Scientist: A helical phenylalanine sits amid charged side chains at this site on a transposase/invertase (TIGR01784 family) from Salibacterium halotolerans. The binder is an antibody Fv, numbered sequentially along each chain.

The target is: MMRKPEGDKVVEIMVSYEKEGLDKGLEQGLEQGKKQGKEINKIETASAMLKKDMDVPLIAEITGLPFKDIIRLKEK

The starting design is: VH: QVQLQESGGGLVQPRGSLKLSCAASGFTFSKFWMNWVRQAPGKGLEWVARIENKKYGYATYYADSVRDRFTISRDDSQSMLYLQMNNLKTEDTGIYYCVRTLDNNYADYWGQGTTLTVSS VL: DIQLTQSPSSLAVSAGEKVTMNCKSSQNLDDDDDEGSNLAWYRQKPGQSPKLLIYWLKYRLSGVPDRFTGSGSGTDFTLTISSVQAEDLAVYYCKQNGYPYTFGGGTKLEIK

A model of the two together, with the target as the first chain:
Amino acid sequence: MMRKPEGDKVVEIMVSYEKEGLDKGLEQGLEQGKKQGKEINKIETASAMLKKDMDVPLIAEITGLPFKDIIRLKEK
Amino acid sequence: QVQLQESGGGLVQPRGSLKLSCAASGFTFSKFWMNWVRQAPGKGLEWVARIENKKYGYATYYADSVRDRFTISRDDSQSMLYLQMNNLKTEDTGIYYCVRTLDNNYADYWGQGTTLTVSS
Amino acid sequence: DIQLTQSPSSLAVSAGEKVTMNCKSSQNLDDDDDEGSNLAWYRQKPGQSPKLLIYWLKYRLSGVPDRFTGSGSGTDFTLTISSVQAEDLAVYYCKQNGYPYTFGGGTKLEIK
């Protein structure tokens, strides 16, 4: 039965911490990218609905954007 | 089509109780804040109560004139809004409208109303 | 609570005339971050429930004719009907959208 040297166990622990940190960073980055992508799509959708002369209350209901954000888009 | 249909109005004696209902359809009811607004005969509009959606913890708010006598509630699974009215007064007489609002308090759709008469 | 006072309480005009009605708020309604005010106008025709006409001070809801114009700032607001038609017979209410939201007492418009 072979046992790992004590130094190899420390290296395994350090690699595990680095992998966990990297995985958390990737998960956070992907989630942030998803949120940004959803927000951009809502704004583009709201802008298209404004071009069609749709009412701001209806746009807010459909897109979920805050009412004031849609007012700002309309006033540009 | 958005529909709000109130029911349960009638003639009640002072200090009596009555429960109003409002059936909602044609929209995602659970997304909206819901309100009761009343109108005394020949008079203007008075906000009565609001119940917020699940995102806002179903918080309830009341006009001072009805606080502690009226209870607003909702059932999102049945798309129903309710108003339990206790210790009714002649001043409560009027048409009661079921009203939806967004988080900006725009009352963009109103029901047809149900009439409450509080009279001896 | 914010009080809204409408004037006149009633008026009668002939078809085709210009109508101006006022709404005065007990508090400033201007938005701190954006130009405009969170004030709305509603129309209640005889025997009907109120209908939203104008939101955010000046924007007409779809289907509202362009003869209806909302304007104002601060505490003073106006609804103007540039050429009144018979179908405009109604009571008009202003509403502020703060908490708790409140309505003006209404202006009754009659057509001679």

How do they meet?

Colleague: Every complex here is modelled, so structures and binding outcomes alike are predictions rather than measurements. That phenylalanine, target F67, touches VL Y55 and W56 and VH N104 and Y106. Nearby, VL aspartates pair with target K68 and R72, and VH R100 pairs with target E61. Each step is compared with the best design so far, the parent sequence.

Scientist: Take VH K55→A and VH N104→G. K55 has no steady target contact, while N104 rests against target F67.

Colleague: The pair scores far below the parent sequence, with no reliable binding arrangement. Glycine may give up that packing and loosen CDR-H3, but the two effects can't be separated.

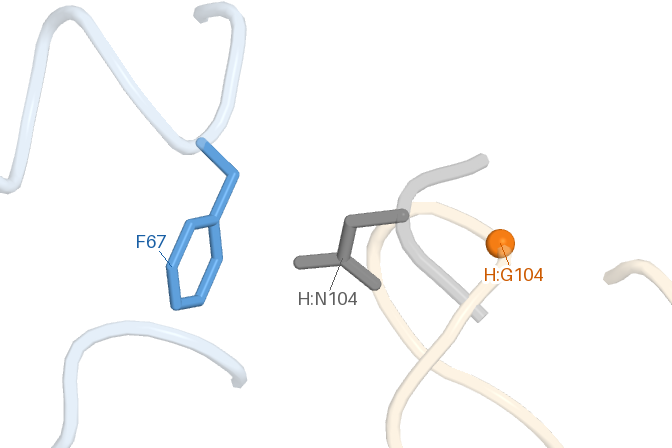
VH N104→G beside target F67, with the old side chain gray, the new one orange and the target blue. These views use one predicted model apiece and draw its polar contacts as dashes; only those that persist from model to model count as bonds in the text.

Scientist: What about VL Y59→L with VL P100→T? The tyrosine lies against target I71, K74 and E75 and hydrogen-bonds to E75. The proline makes no lasting contact.

Colleague: They are predicted to destabilize the complex greatly, leaving its geometry uncertain. Lost tyrosine contacts or a reshaped CDR-L3 could be responsible.

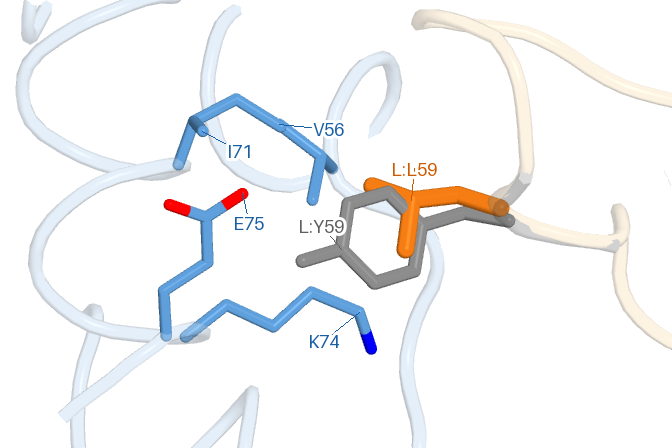
VL Y59→L with target V56, I71, K74 and E75.

Scientist: And VL D31→N with VL Y55→Q? D31 forms a salt bridge with target K68. Y55, a framework residue, covers target V56, P57 and F67 and hydrogen-bonds to the V56 backbone.

Colleague: That variant scores far below the parent sequence and can't be placed confidently. Asparagine lacks the charge and glutamine lacks the ring, so either loss might matter.

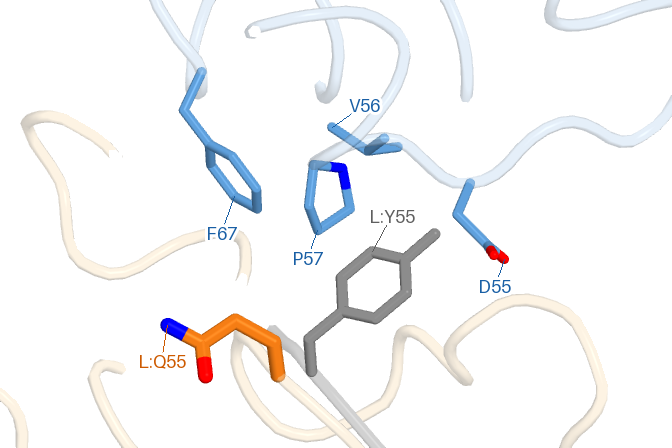
VL Y55→Q with target D55, V56, P57 and F67.

Scientist: VH W33→Y and VH A107→G change two residues without steady target contacts. What happens?

Colleague: Strong destabilization is predicted, and no dependable pose emerges. The contacts don't explain this result.

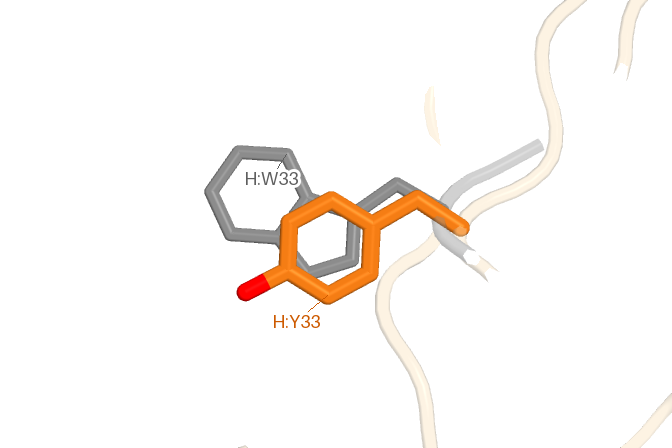
VH W33→Y, with no target residue close enough to draw.

Scientist: In CDR-L1, consider VL D34→V and VL E35→D. D34 leans on target R72 and forms a salt bridge with it, while E35 only grazes target E75.

Colleague: This scores above the parent sequence, and both substitutions carry forward. VL V34 nestles against target K68, I71 and R72. VL D33 now supplies the R72 salt bridge, and VL D31 adds packing against K68. Valine plausibly suits the isoleucine and the hydrocarbon stems of those basic residues. The pair gains even though VL D35 sits near the like charge of target E75.

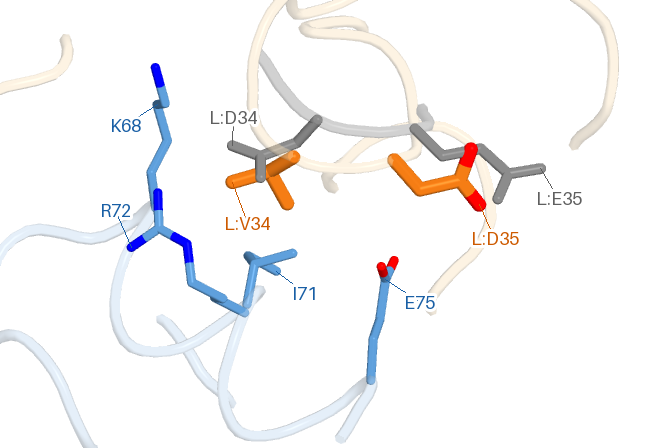
VL D34→V and E35→D with target K68, I71, R72 and E75.

Scientist: Suppose VL Y59→L comes with VH T101→V. The tyrosine now touches target I71 and K74 and hydrogen-bonds to E75, and the threonine has no regular contact.

Colleague: It scores about level, so the parent sequence stays. VL L59 keeps only the K74 contact, VH V101 makes no steady one, and VH D103 gains a hydrogen bond to the target F67 backbone. Leucine seems tolerable here, which casts suspicion on the earlier VL P100→T, though the backgrounds differ.

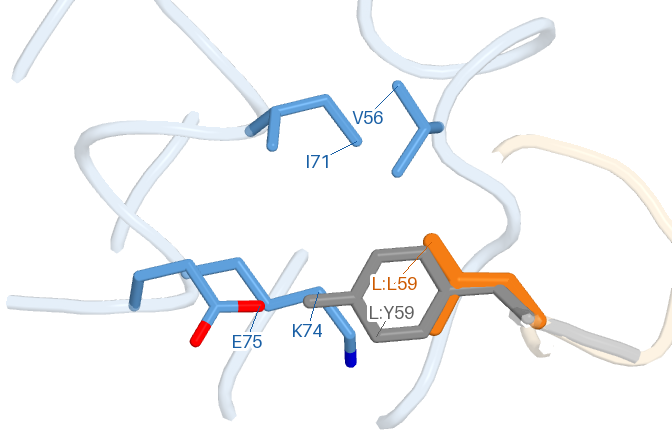
VL Y59→L near target V56, I71, K74 and E75.

Scientist: How about VH R100→L with VL D33→E, Y55→G and S62→T? R100 and D33 form salt bridges with target E61 and R72, respectively. Y55 covers target V56, P57 and F67, and S62 hydrogen-bonds to target D55 through both backbone and side chain.

Colleague: Together they score far below the parent sequence, without a convincing pose. Removing both a salt bridge and an aromatic ring is a likely cause, although no substitution is isolated.

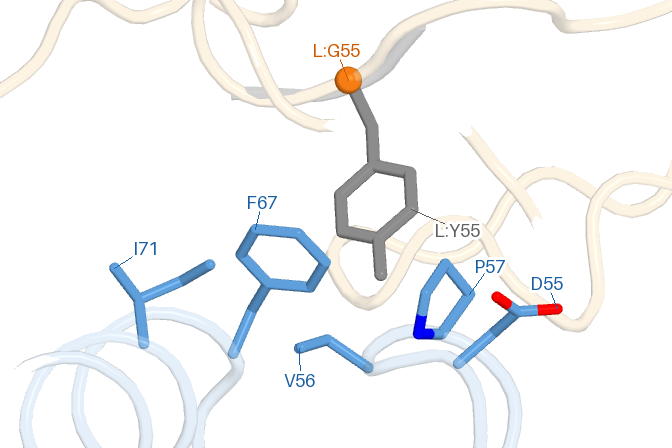
VL Y55→G with target D55, V56, P57, F67 and I71.

Scientist: Then VH L102→I and VL Y59→K? The leucine touches target P57 and A60, and the tyrosine still meets target I71, K74 and E75.

Colleague: The prediction is a much less stable complex with no clear arrangement. Isoleucine branches closer to the backbone and may fit poorly, or lysine may be repelled by target K74.

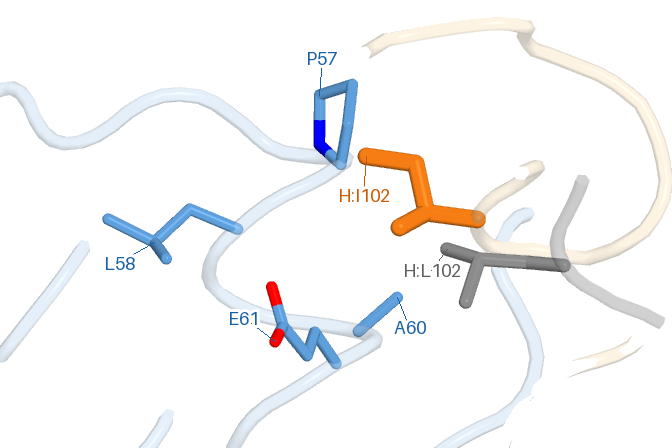
VH L102→I with target P57, L58, A60 and E61.

Scientist: Another step combines VH L102→I and N104→D with VL Y59→E and L61→A. L102 and Y59 have those same contacts, N104 touches target F67, and L61 touches target D55.

Colleague: It scores far below the parent sequence, and its contacts can't be trusted. Placing acids beside target F67 and E75 could be costly, as could the repeated isoleucine or the smaller alanine.

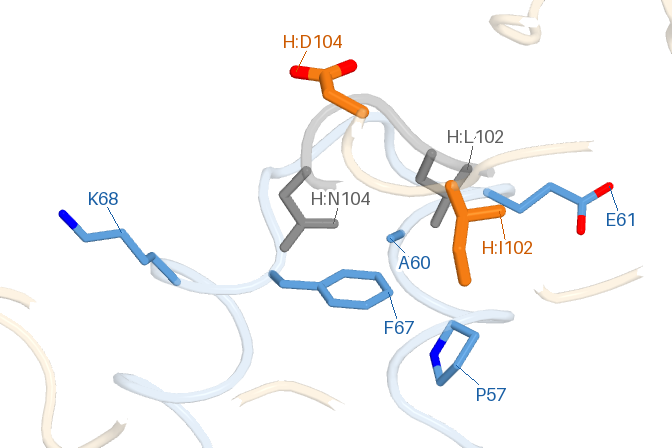
VH L102→I and N104→D with target P57, A60, E61, F67 and K68.

Scientist: What of VH A107→G with VL Y99→D? Neither original residue consistently touches the target.

Colleague: They are predicted to stabilize the complex, and both join the parent sequence. VH G107 just brushes target P57 and VL D99 has no steady contact, so the contacts explain little. Since the glycine is acceptable here, VH W33→Y looks the likelier problem in its earlier pairing.

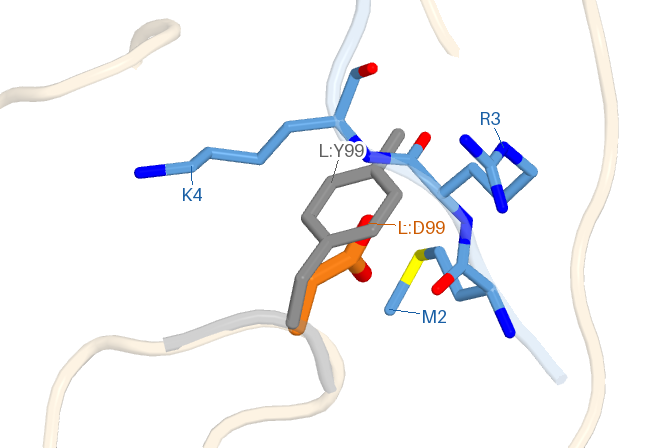
VL Y99→D with target M2, R3 and K4.

Scientist: Now take VH G26→L and Y106→P with VL D32→E and S62→K. Y106 lies against target F67, and S62 has its two hydrogen bonds to target D55. The others lack steady contacts.

Colleague: The combination scores above the parent sequence and replaces it. VH P106 still meets F67, and VL K62 keeps only the backbone bond to D55, while VH L102 loses a contact with target E61. Proline might stiffen CDR-H3, and lysine might suit the acidic surroundings, but none of the four can be credited alone.

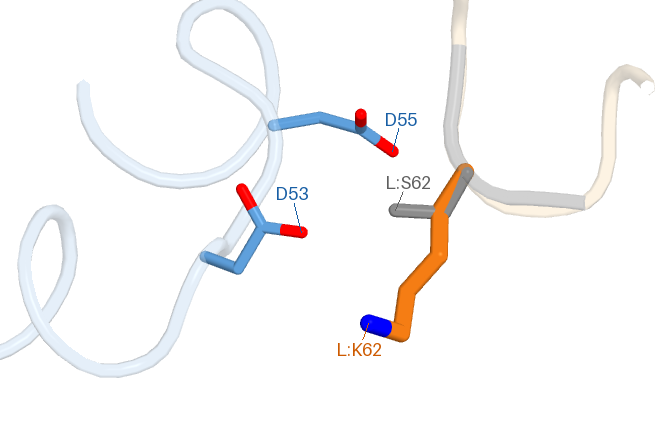
VL S62→K with target D53 and D55.

Scientist: How do VL Y55→Q and Y59→H fare? Y55 retains its contacts with target V56, P57 and F67, while Y59 now touches just target I71 and K74.

Colleague: They score far below the parent sequence, with no trustworthy placement. Both variants carrying VL Q55 fare badly, suggesting that glutamine can't replace the ring's broad packing, though each has a second substitution.

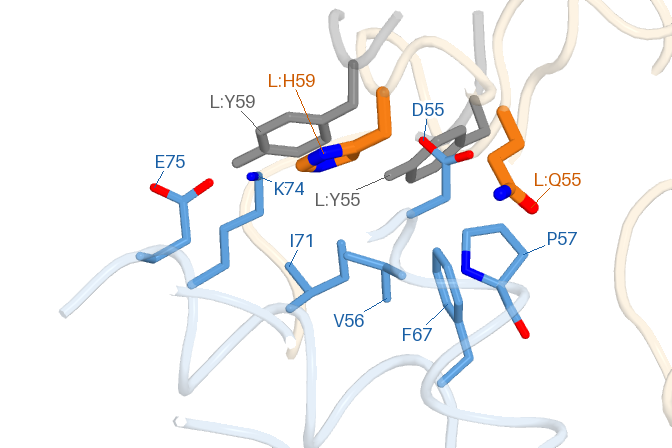
VL Y55→Q and Y59→H with target V56, P57, F67, I71 and K74.

Scientist: And VL V34→D with VL D35→E, restoring the starting residues? V34 sits against target K68, I71 and R72, and D35 is near target E75.

Colleague: The reversal is predicted to destabilize the complex severely, and the pose is unresolved. That fits a preference for nonpolar packing at VL 34, although the longer acid at VL 35 may contribute.

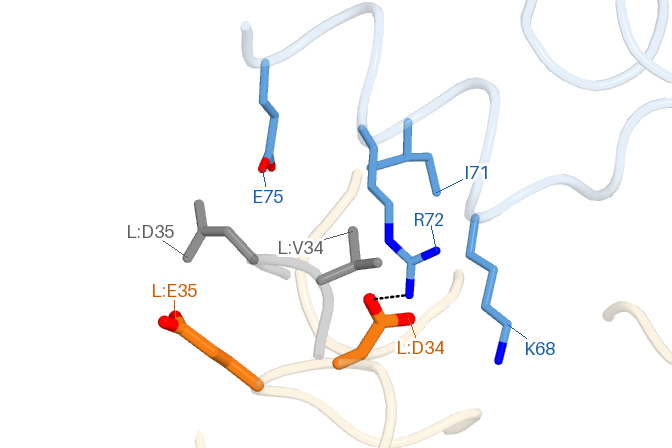
VL V34→D and D35→E with target K68, I71, R72 and E75.

Scientist: Consider VH N105→A with VL V34→D, L39→A and K62→S. N105 now touches target P57 and hydrogen-bonds to its backbone. V34 has the same packing, K62 bonds through its backbone to target D55, and L39 has no steady contact.

Colleague: This scores below the parent sequence. VH A105 touches target F67 instead, and VL D34 makes only a backbone hydrogen bond to target K68, which also loses its packing with VL D31. VL S62 regains its side-chain bond, VH L102 gains contacts with target A60 and E61, and VL D35 is no longer close to target E75. The losses around P57 and K68 may outweigh those benefits.

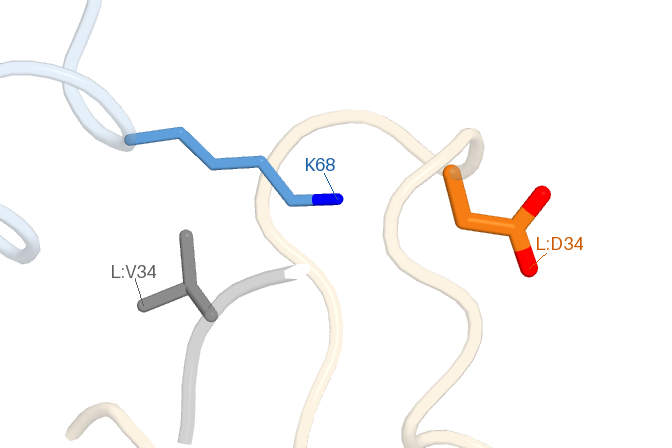
VL V34→D with target K68.

Scientist: What follows from VL Y55→H, K58→R, Y59→R and K62→E? The tyrosines span target V56, P57, F67, I71 and K74. K62 bonds to target D55, and K58 has no persistent partner.

Colleague: A large destabilization is predicted, with no well-defined complex. Histidine offers less nonpolar surface, while arginine near target K74 and glutamate near target D55 could each meet repulsion.

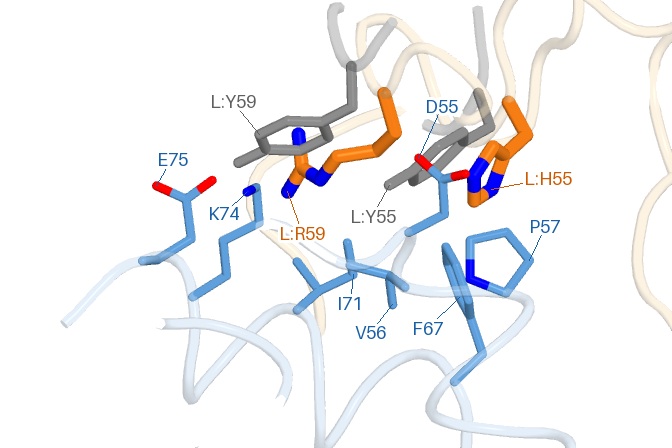
VL Y55→H and Y59→R with target V56, P57, F67, I71 and K74.

Scientist: Take VH R100→S with VL D35→E, Y55→T and Y59→Q. R100 pairs with target E61, D35 lies near target E75, and the tyrosines cover the same surface.

Colleague: The set scores far below the parent sequence. The E61 salt bridge disappears, along with VH K31's hydrogen bond to that residue's backbone, and VL T55 reaches only target P57. VL Q59 touches target I71 and hydrogen-bonds to K74, while VL E35 makes a backbone bond to E75 but remains near its charge. VH Y109 bonds to E61 and VL L61 meets P57, yet these additions apparently can't replace the ring and salt bridge.

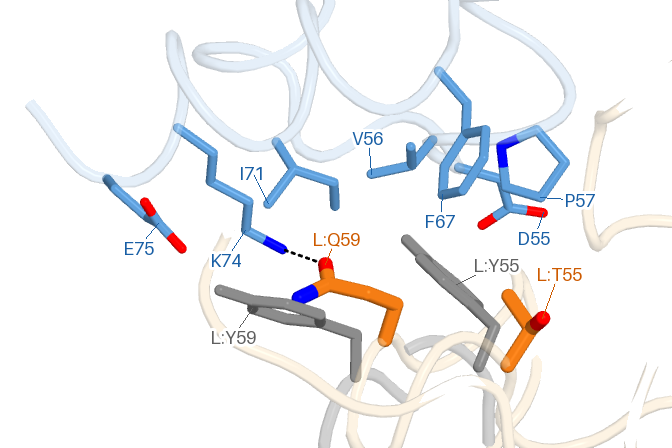
VL Y59→Q and Y55→T with target V56, P57, F67, I71 and K74.

Scientist: And VH F32→Y and N105→R with VL Y55→W and Y59→K? F32 rests on target E61, N105 holds target P57, and the tyrosines' contacts are unchanged.

Colleague: They are predicted to destabilize the complex sharply, leaving no credible pose. Tryptophan and arginine may crowd target P57, and lysine again risks repulsion from target K74.

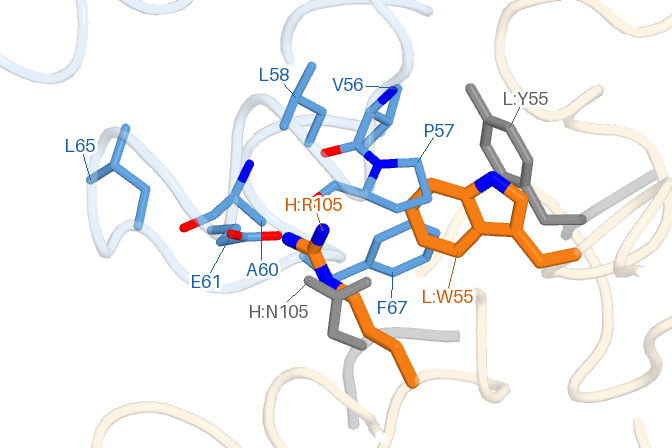
VH N105→R and VL Y55→W with target V56, P57, A60, E61 and F67.

Scientist: Which design comes out best overall?

Colleague: The one carrying VH G26→L, Y106→P and A107→G with VL D32→E, D34→V, E35→D, S62→K and Y99→D. It scores far above the start, and its predicted interface is moderately confident.

Its sequence is: VH: QVQLQESGGGLVQPRGSLKLSCAASLFTFSKFWMNWVRQAPGKGLEWVARIENKKYGYATYYADSVRDRFTISRDDSQSMLYLQMNNLKTEDTGIYYCVRTLDNNPGDYWGQGTTLTVSS VL: DIQLTQSPSSLAVSAGEKVTMNCKSSQNLDDEDVDGSNLAWYRQKPGQSPKLLIYWLKYRLKGVPDRFTGSGSGTDFTLTISSVQAEDLAVYYCKQNGDPYTFGGGTKLEIK

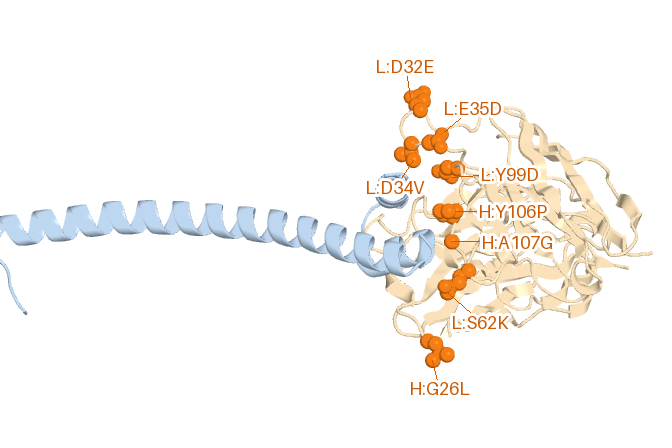
The whole final complex, with the target pale blue, the binder pale orange and side chains that differ from the start as orange spheres.

Scientist: So what does this target want from a binder?

Colleague: The predictions favor nonpolar cover over target V56, P57, F67 and I71, supplied by aromatic VL Y55 and W56, compact VL V34 and VH P106. Around that they favor complementary charges, with VH R100 facing target E61 and VL D31 and D33 facing target K68 and R72. VH K31 and N105 hydrogen-bond to the target backbone, and the VL K62 backbone bonds to target D55.

At VL 59 they favor tyrosine, with leucine tolerated in one setting, while every variant with a charge there scores far lower. They also argue against replacing VL Y55 or VH R100, or returning aspartate to VL 34. Because the substitutions always come in groups, each of these preferences remains an inference.